Biochemist: The target is L-asparaginase/GlutRNAGln amidotransferase subunit D, from Campylobacterales.

Target sequence: MKILFINTGGTFNKIYNKINGKLVVPKSDEVLKKVLNSTGGNFESEIVGTIYKDSLEMTEEDREKIFDILLDTDTKNVVIIHGTDTIKETAEYLSDKIFGKRIVLVGAMKPILFDSIDGSLNLGVALGFLQSEPFDGIYISMSGLVSPFNKIEKDRKAGIFKSI

Starting binder: MTEEELEEKYIELREEAFERFVRLRRRIRRREGDGATVRRKLRKVRKQYRRHMRELREELEEELEELEQ

The two are predicted to dock like this:
């Protein structure tokens, strides 16, 4: 099974910037590579990094970059690493334009480098889900759930994603 | 035409547009020649597809508004 990873940023990728004392999204795919190293190379993977922003900062032009990557690949199984705040907006943007793919958007509530459990679980669920050869569609993997993008949402009071 | 029939019509139109895009992309990639030329043509075809998908969405929205009147 071949999987394309589109790494866009979000909390999953954040690192501490000691110059300004803030968490920032680096222009780097190293956090994602670190998590994927634990799979031991059991599947073929390709990583394409783009955007490198918190999802609240993403524009329609940024979402077009994701769209163009998807249009250029024949790879059917796709994971998009994405910030949680606008993850559904990106899924909706893609849903009526991209066909013939299984796309799972994955984020984290805490940076991997500070708490490797949350984001690694979400990614692991996405990987297991894709191995089951699901129907084509756009899905979100968060908080132990993997669901069509329109049947899950962030519960901001509870700080997790829940079914709807 | 009902709202459901309009939505179905436009799903079919979008799927047809996507299938044409995939065929065109494959044809461009099969050509021998300058890699820069292939990349330029693919960018143009992607832009045309994005524009076409936006037009279809706008067209559906207009037809749905007319149905309510």
């Amino acid at each position: 099974m071949k999987i394309l990873f589109i790494n866009t940023g979000g909390t999953f990728n954040k690192i501490y910037n000691k110059i300004n004392g803030k968490l920032v999204v680096p222009k780097s795919d190293e956090v994602l590579k670190k998590v994927l190293n634990s799979t031991g190379g059991n599947f073929e993977s390709e990583i394409v990094g783009t955007i490198y922003k918190d999802s609240l900062e993403m524009t329609e032009e940024d979402r077009e970059k994701i769209f163009d990557i998807l249009l250029d690949t024949d790879t059917k199984n796709v994971v998009i690493i994405h910030g949680t705040d606008t993850i559904k907006e990106t899924a909706e943007y893609l849903s009526d334009k991209i066909f013939g793919k299984r796309i799972v958007l994955v984020g984290a509530m805490k940076p991997i480098l500070f708490d490797s459990i949350d984001g690694s679980l979400n990614l692991g669920v996405a990987l297991g889900f894709l191995q089951s050869e699901p129907f084509d569609g756009i899905y979100i993997s968060m908080s132990g759930l993997v669901s069509p993008f329109n049947k899950i949402e962030k519960d901001r009071k509870a700080g997790i994603f829940k079914s709807i | 035409m009902t709202e459901e029939e309009l939505e179905e019509k436009y799903i079919e139109l979008r799927e047809e547009a996507f299938e044409r895009f995939v065929r065109l992309r494959r044809r461009i990639r099969r050509r021998e020649g300058d890699g820069a030329t292939v990349r330029r043509k693919l960018r143009k075809v992607r832009k045309q597809y994005r524009r076409h998908m936006r037009e279809l969405r706008e067209e559906l929205e207009e037809e749905l508004e007319e149905l309510e009147q």

Structural biologist: All the structures and binding outcomes we discuss are computed predictions rather than measurements.

Biochemist: What does F21M do? The binder's Phe21, on its first helix, rests against target Leu71.

Structural biologist: Predicted affinity decreases, so the starting binder remains our reference. Methionine still reaches Leu71, but a rigid aromatic ring may cover it better.

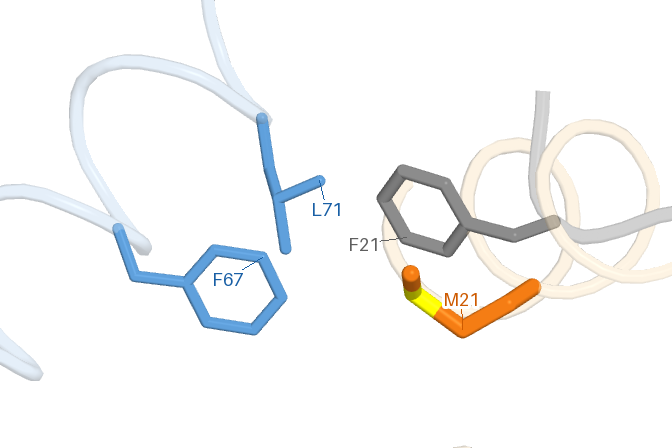
F21M near target Phe67 and Leu71, with the old side chain gray, the new one orange and target residues blue. Only one of the repeated predictions is pictured each time, with dashes for its possible hydrogen bonds; the description keeps to bonds found in a majority of the models.

Biochemist: And R14F? On the same helix, Arg14 touches target Asp96 and Phe99 and hydrogen-bonds to the Asp96 backbone.

Structural biologist: This candidate comes out behind in the prediction. It has no reliable modelled pose, so blaming the missing hydrogen-bond donor is tentative.

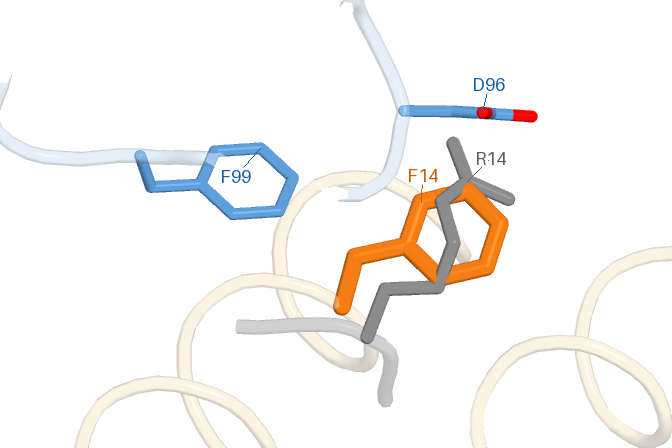
R14F beside target Asp96 and Phe99.

Biochemist: On the binder's second helix, Arg46 touches target Leu71 and forms salt bridges with Asp68 and Asp72. What about R46K?

Structural biologist: Predicted affinity increases, making this the reference. Lysine keeps those partners, while binder Phe18 gains target Ile98, and binder Arg26 and Arg29 pair with target Asp74 and Asp72, respectively. The smaller cation may let the helices settle better.

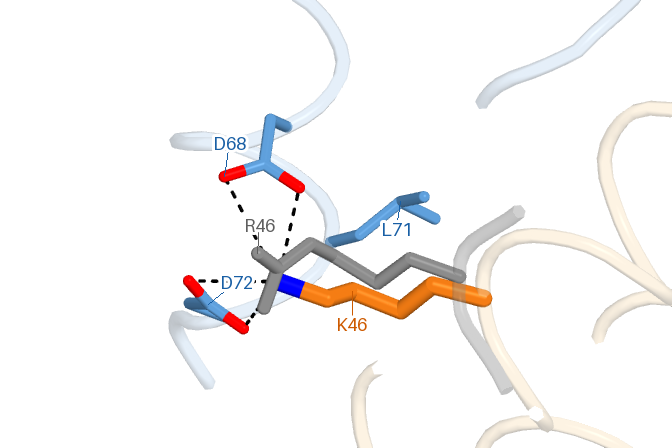
R46K with target Asp68, Leu71 and Asp72.

Biochemist: Phe18, on the binder's first helix, lies against target loop residues Ile98 and Phe99. How does F18L fare?

Structural biologist: It falls far behind in the prediction, and its placement is uncertain. Leucine may be too small to replace the ring.

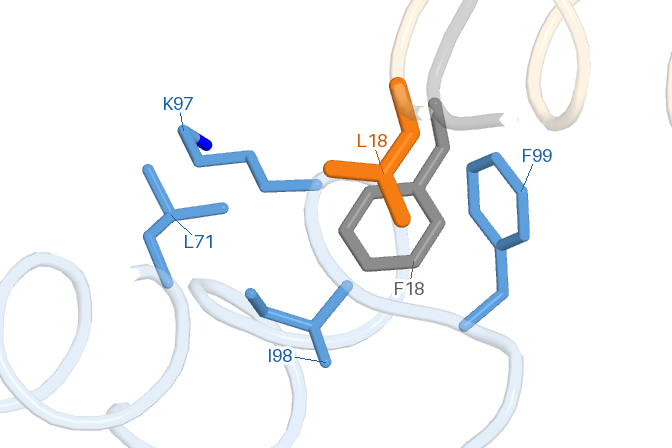
F18L among target Leu71, Lys97, Ile98 and Phe99.

Biochemist: What about K46L? The binder's Lys46 bridges target Asp68 and Asp72 and touches Leu71.

Structural biologist: Predicted affinity decreases sharply. Leucine sits against target Glu64 and Phe67 in a shifted pose. New salt bridges elsewhere apparently cannot replace a positive charge here, facing the acidic helix.

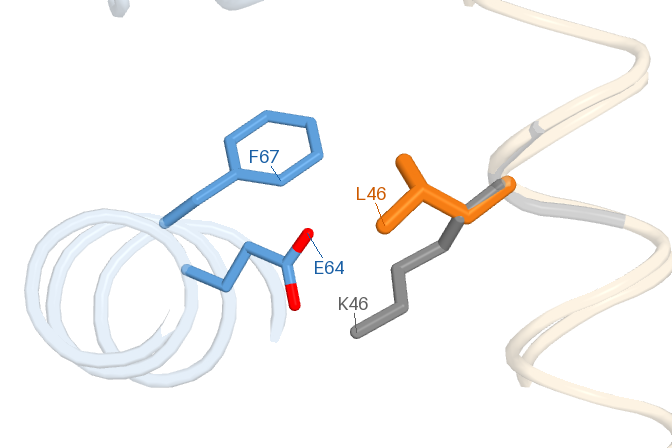
K46L near target Glu64 and Phe67, with the old binder laid onto the new pose.

Biochemist: And F18I, at the binder ring that meets target Ile98 and Phe99?

Structural biologist: It comes out far behind in the prediction. There is no dependable pose to inspect, but hydrophobicity alone seems insufficient here.

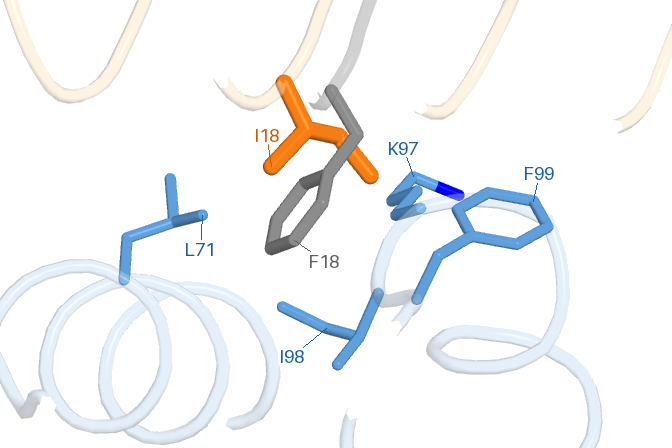
F18I among target Leu71, Lys97, Ile98 and Phe99.

Biochemist: Arg25, on the binder's first helix, hydrogen-bonds to the target backbone at Leu71 and Thr73 and pairs with Asp74. What does R25M do?

Structural biologist: Predicted affinity decreases. Methionine lies against Leu71, which probably cannot compensate for the lost polar bonds.

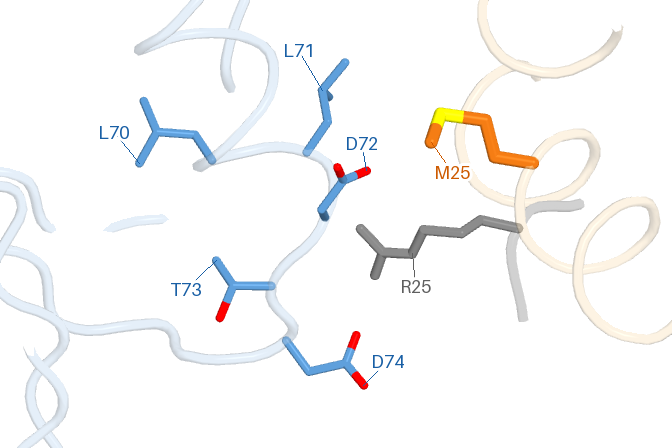
R25M beside target residues Leu70 through Asp74.

Biochemist: And R25N, replacing the same arginine and its polar contacts?

Structural biologist: Predicted affinity decreases steeply. Asparagine only grazes target Leu71 and Asp72. It can donate hydrogen bonds, but is uncharged and probably too short, whereas methionine at least reaches the surface.

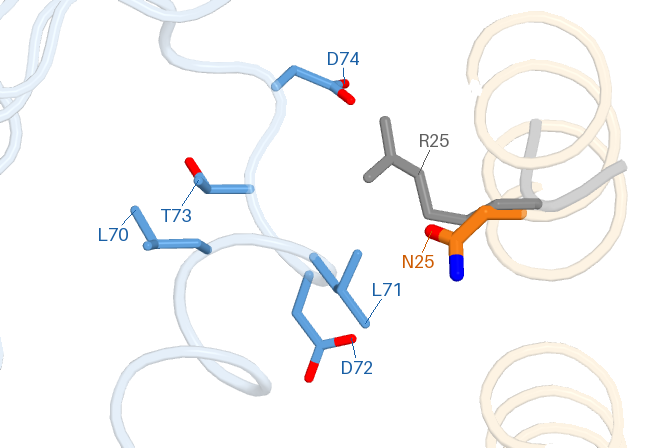
R25N beside target residues Leu70 through Asp74.

Biochemist: How does R14F fare in the Lys46 reference, where binder Arg14 touches target Asp96 and Phe99?

Structural biologist: It comes out about level in the prediction and is not kept. Phenylalanine retains the Phe99 contact. Arg14 lacks its backbone hydrogen bond in this reference, so there may be less to lose than before.

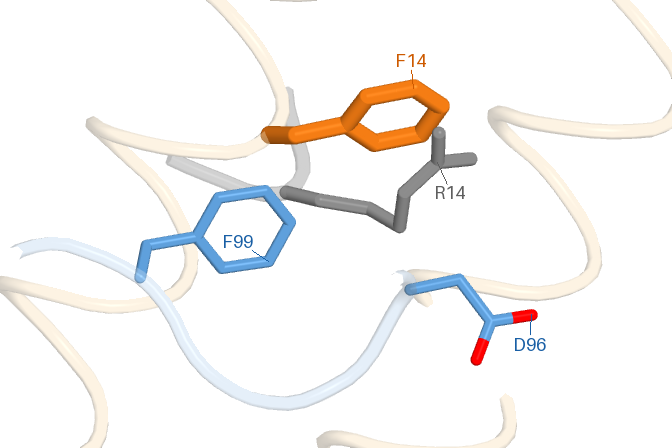
R14F with target Asp96 and Phe99.

Biochemist: Arg50, on the binder's second helix, contacts target Phe67 and pairs with Asp68. What about R50L?

Structural biologist: This candidate comes out ahead in the prediction and becomes the reference, retaining Lys46. Leucine nestles against target Phe67 and Lys97. Nonpolar contact with the ring and the lysine's carbon chain apparently outweighs losing both that salt bridge and the one from binder Arg26 to target Asp74.

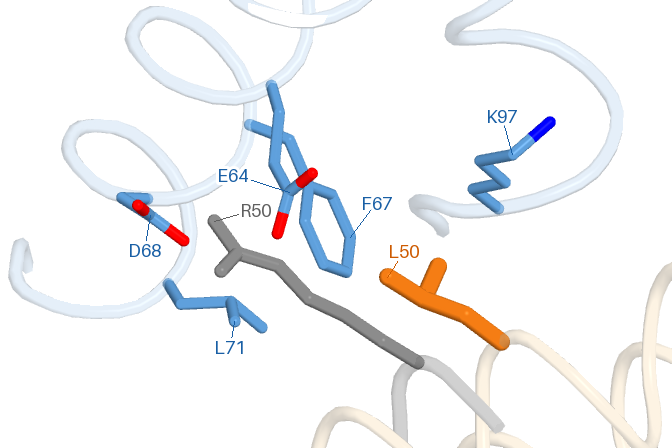
R50L among target Glu64, Phe67, Asp68, Leu71 and Lys97.

Biochemist: Farther along that helix, Arg57 pairs with target Asp96 but sits near the positive Lys97. What does R57I do?

Structural biologist: Predicted affinity is essentially unchanged, so arginine stays. Isoleucine touches Asp96; losing an attraction and a repulsion together may balance out.

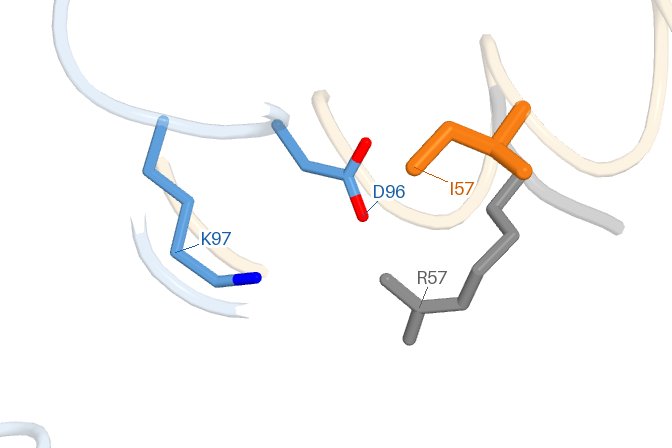
R57I beside target Asp96 and Lys97.

Biochemist: And K47R? Lys47, on the binder's second helix, has no lasting target contact.

Structural biologist: The prediction is about even, and the reference stands. Arginine finds no steady partner either, and preserves the charge.

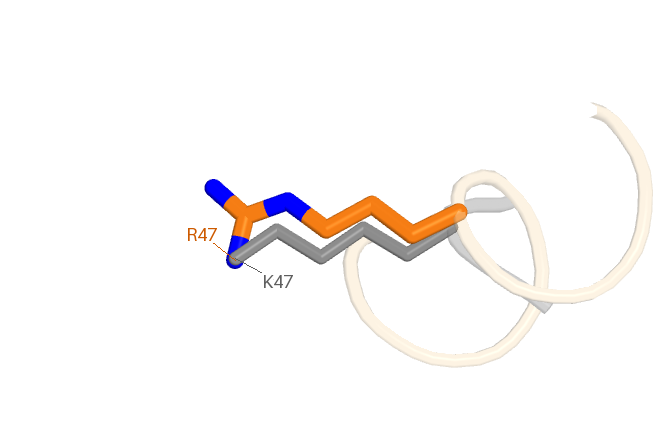
K47R, with no target residue near enough to draw.

Biochemist: What about R57K, at the binder arginine paired with target Asp96?

Structural biologist: Predicted affinity holds about steady, and the change is not adopted. Lysine only brushes Asp96, again suggesting that this salt bridge adds little overall.

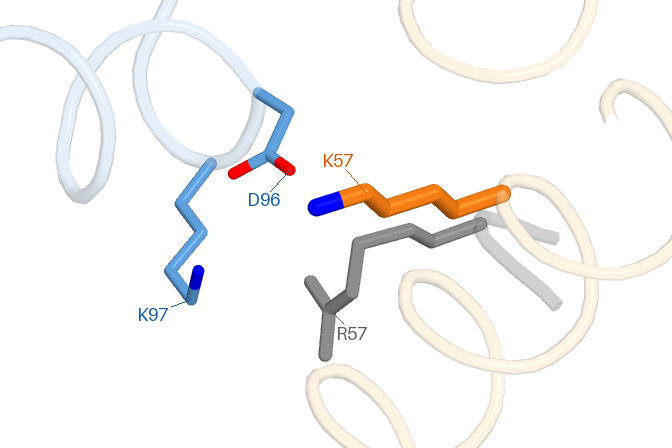
R57K beside target Asp96 and Lys97.

Biochemist: Binder Phe18 now contacts target Leu71, Lys97, Ile98 and Phe99. What happens with F18A?

Structural biologist: Predicted affinity decreases greatly. Alanine keeps only Phe99. Together with leucine and isoleucine, it suggests that a broad ring is needed to span the target's helix and loop.

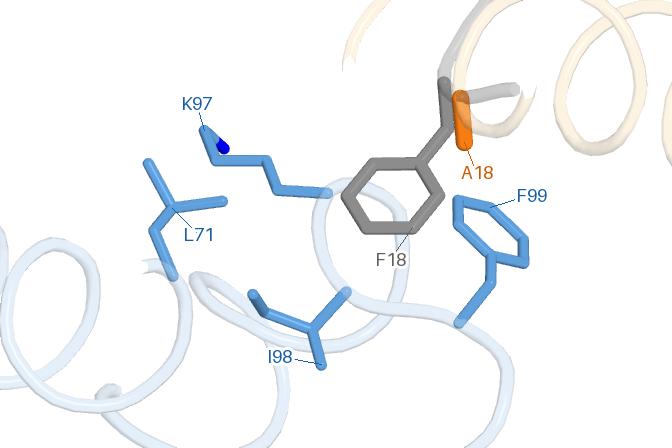
F18A among target Leu71, Lys97, Ile98 and Phe99.

Biochemist: Met53, on the binder's second helix, makes only glancing contact with target Asp96. How about M53V?

Structural biologist: Predicted affinity increases, and Val53 joins Lys46 and Leu50 in the reference. Valine rests against Asp96, while binder Tyr49 gains packing against target Lys97. A compact side chain may let the loop fit more closely.

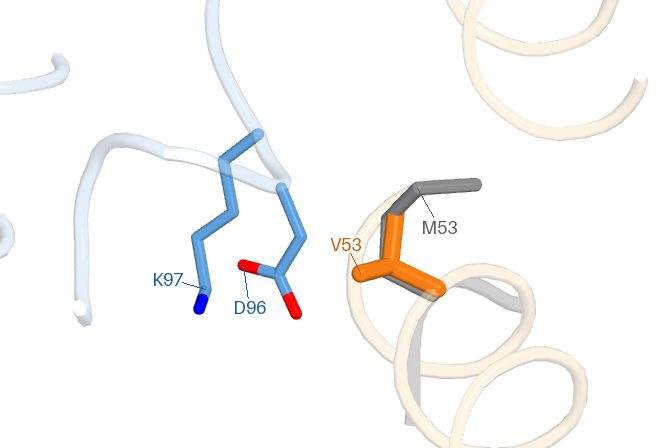
M53V beside target Asp96 and Lys97.

Biochemist: And R57F? Binder Arg57 still pairs with target Asp96, close to Lys97.

Structural biologist: It comes out behind in the prediction. Phenylalanine makes no persistent target contact. Isoleucine and lysine at least reach Asp96, so the bulky ring may fit poorly, though those candidates lack Val53.

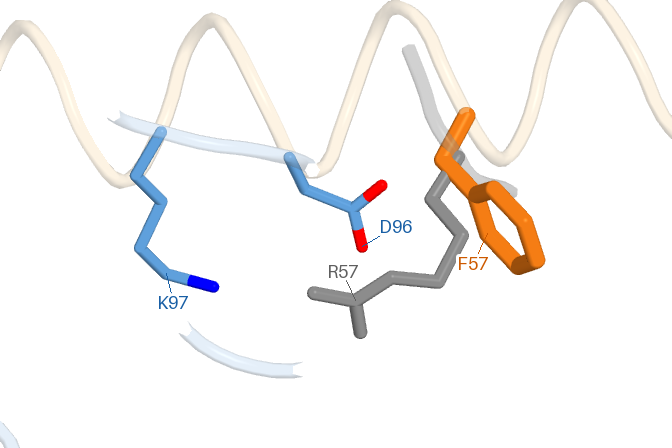
R57F near target Asp96 and Lys97.

Biochemist: What does E62R do? Glu62, late in the binder's second helix, has no regular target partner.

Structural biologist: Predicted affinity stays about the same, and the reference is retained. Arginine makes no stable contact either, so the charge reversal is probably too distant to matter.

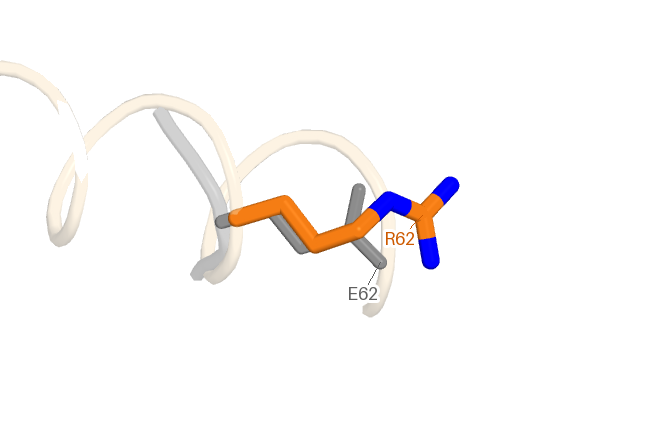
E62R, with no target residue close enough to show.

Biochemist: Tyr49, on the same helix, lies against target Phe67 and Lys97 and hydrogen-bonds to the Lys97 backbone. What about Y49E?

Structural biologist: The candidate lands far behind in the prediction, without a trustworthy pose. Glutamate lacks both the ring and the hydroxyl donor and brings negative charge toward an acidic surface; any of these could contribute.

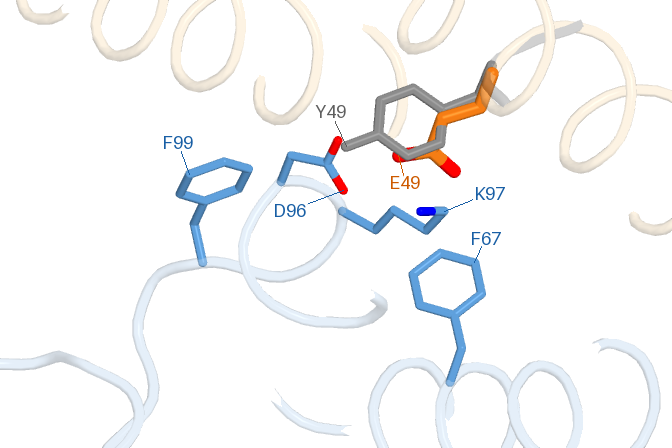
Y49E laid onto the earlier design's pose, with target Phe67, Asp96, Lys97 and Phe99.

Biochemist: Which design is best overall?

Structural biologist: The one carrying R46K, R50L and M53V. It comes out far ahead of the start in the prediction, with a confidently modelled interface.

Final binder: MTEEELEEKYIELREEAFERFVRLRRRIRRREGDGATVRRKLRKVKKQYLRHVRELREELEEELEELEQ

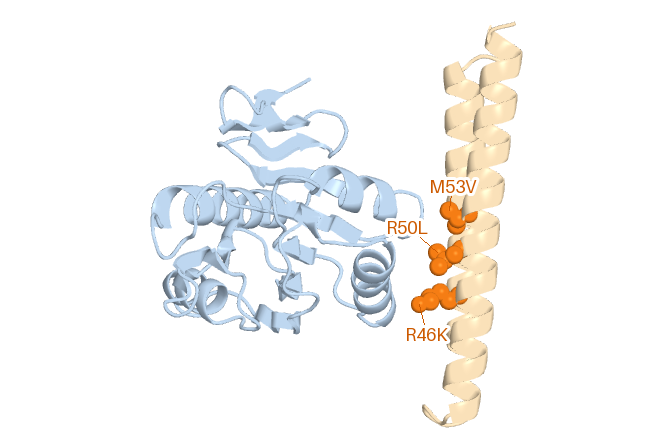
The whole final complex, with the target pale blue, the binder pale orange and the side chains changed by R46K, R50L and M53V as orange spheres.

Biochemist: So what does this target want from a binder?

Structural biologist: The predictions favor a nonpolar center with positive charges alongside. Binder Phe18 spans target Leu71 and the loop from Lys97 to Phe99, binder Phe21 covers Leu71, and binder Tyr49 meets target Phe67 while hydrogen-bonding to the loop backbone. Beside these rings, modest aliphatic side chains suit binder positions 50 and 53.

Facing the target's acidic helix, the predictions favor lysine at binder position 46, which ends up paired with target Glu64 and Asp68, and arginine at 25, which ends up bonding to target Asp72 and the Leu71 backbone. Binder positions 47 and 62 tolerate the changes tried, 57 accepts isoleucine or lysine, and 14 depends on its context.

The changes to avoid, by these predictions, are removing the central aromatic rings, putting neutral side chains at 25 or 46, and placing phenylalanine at 57.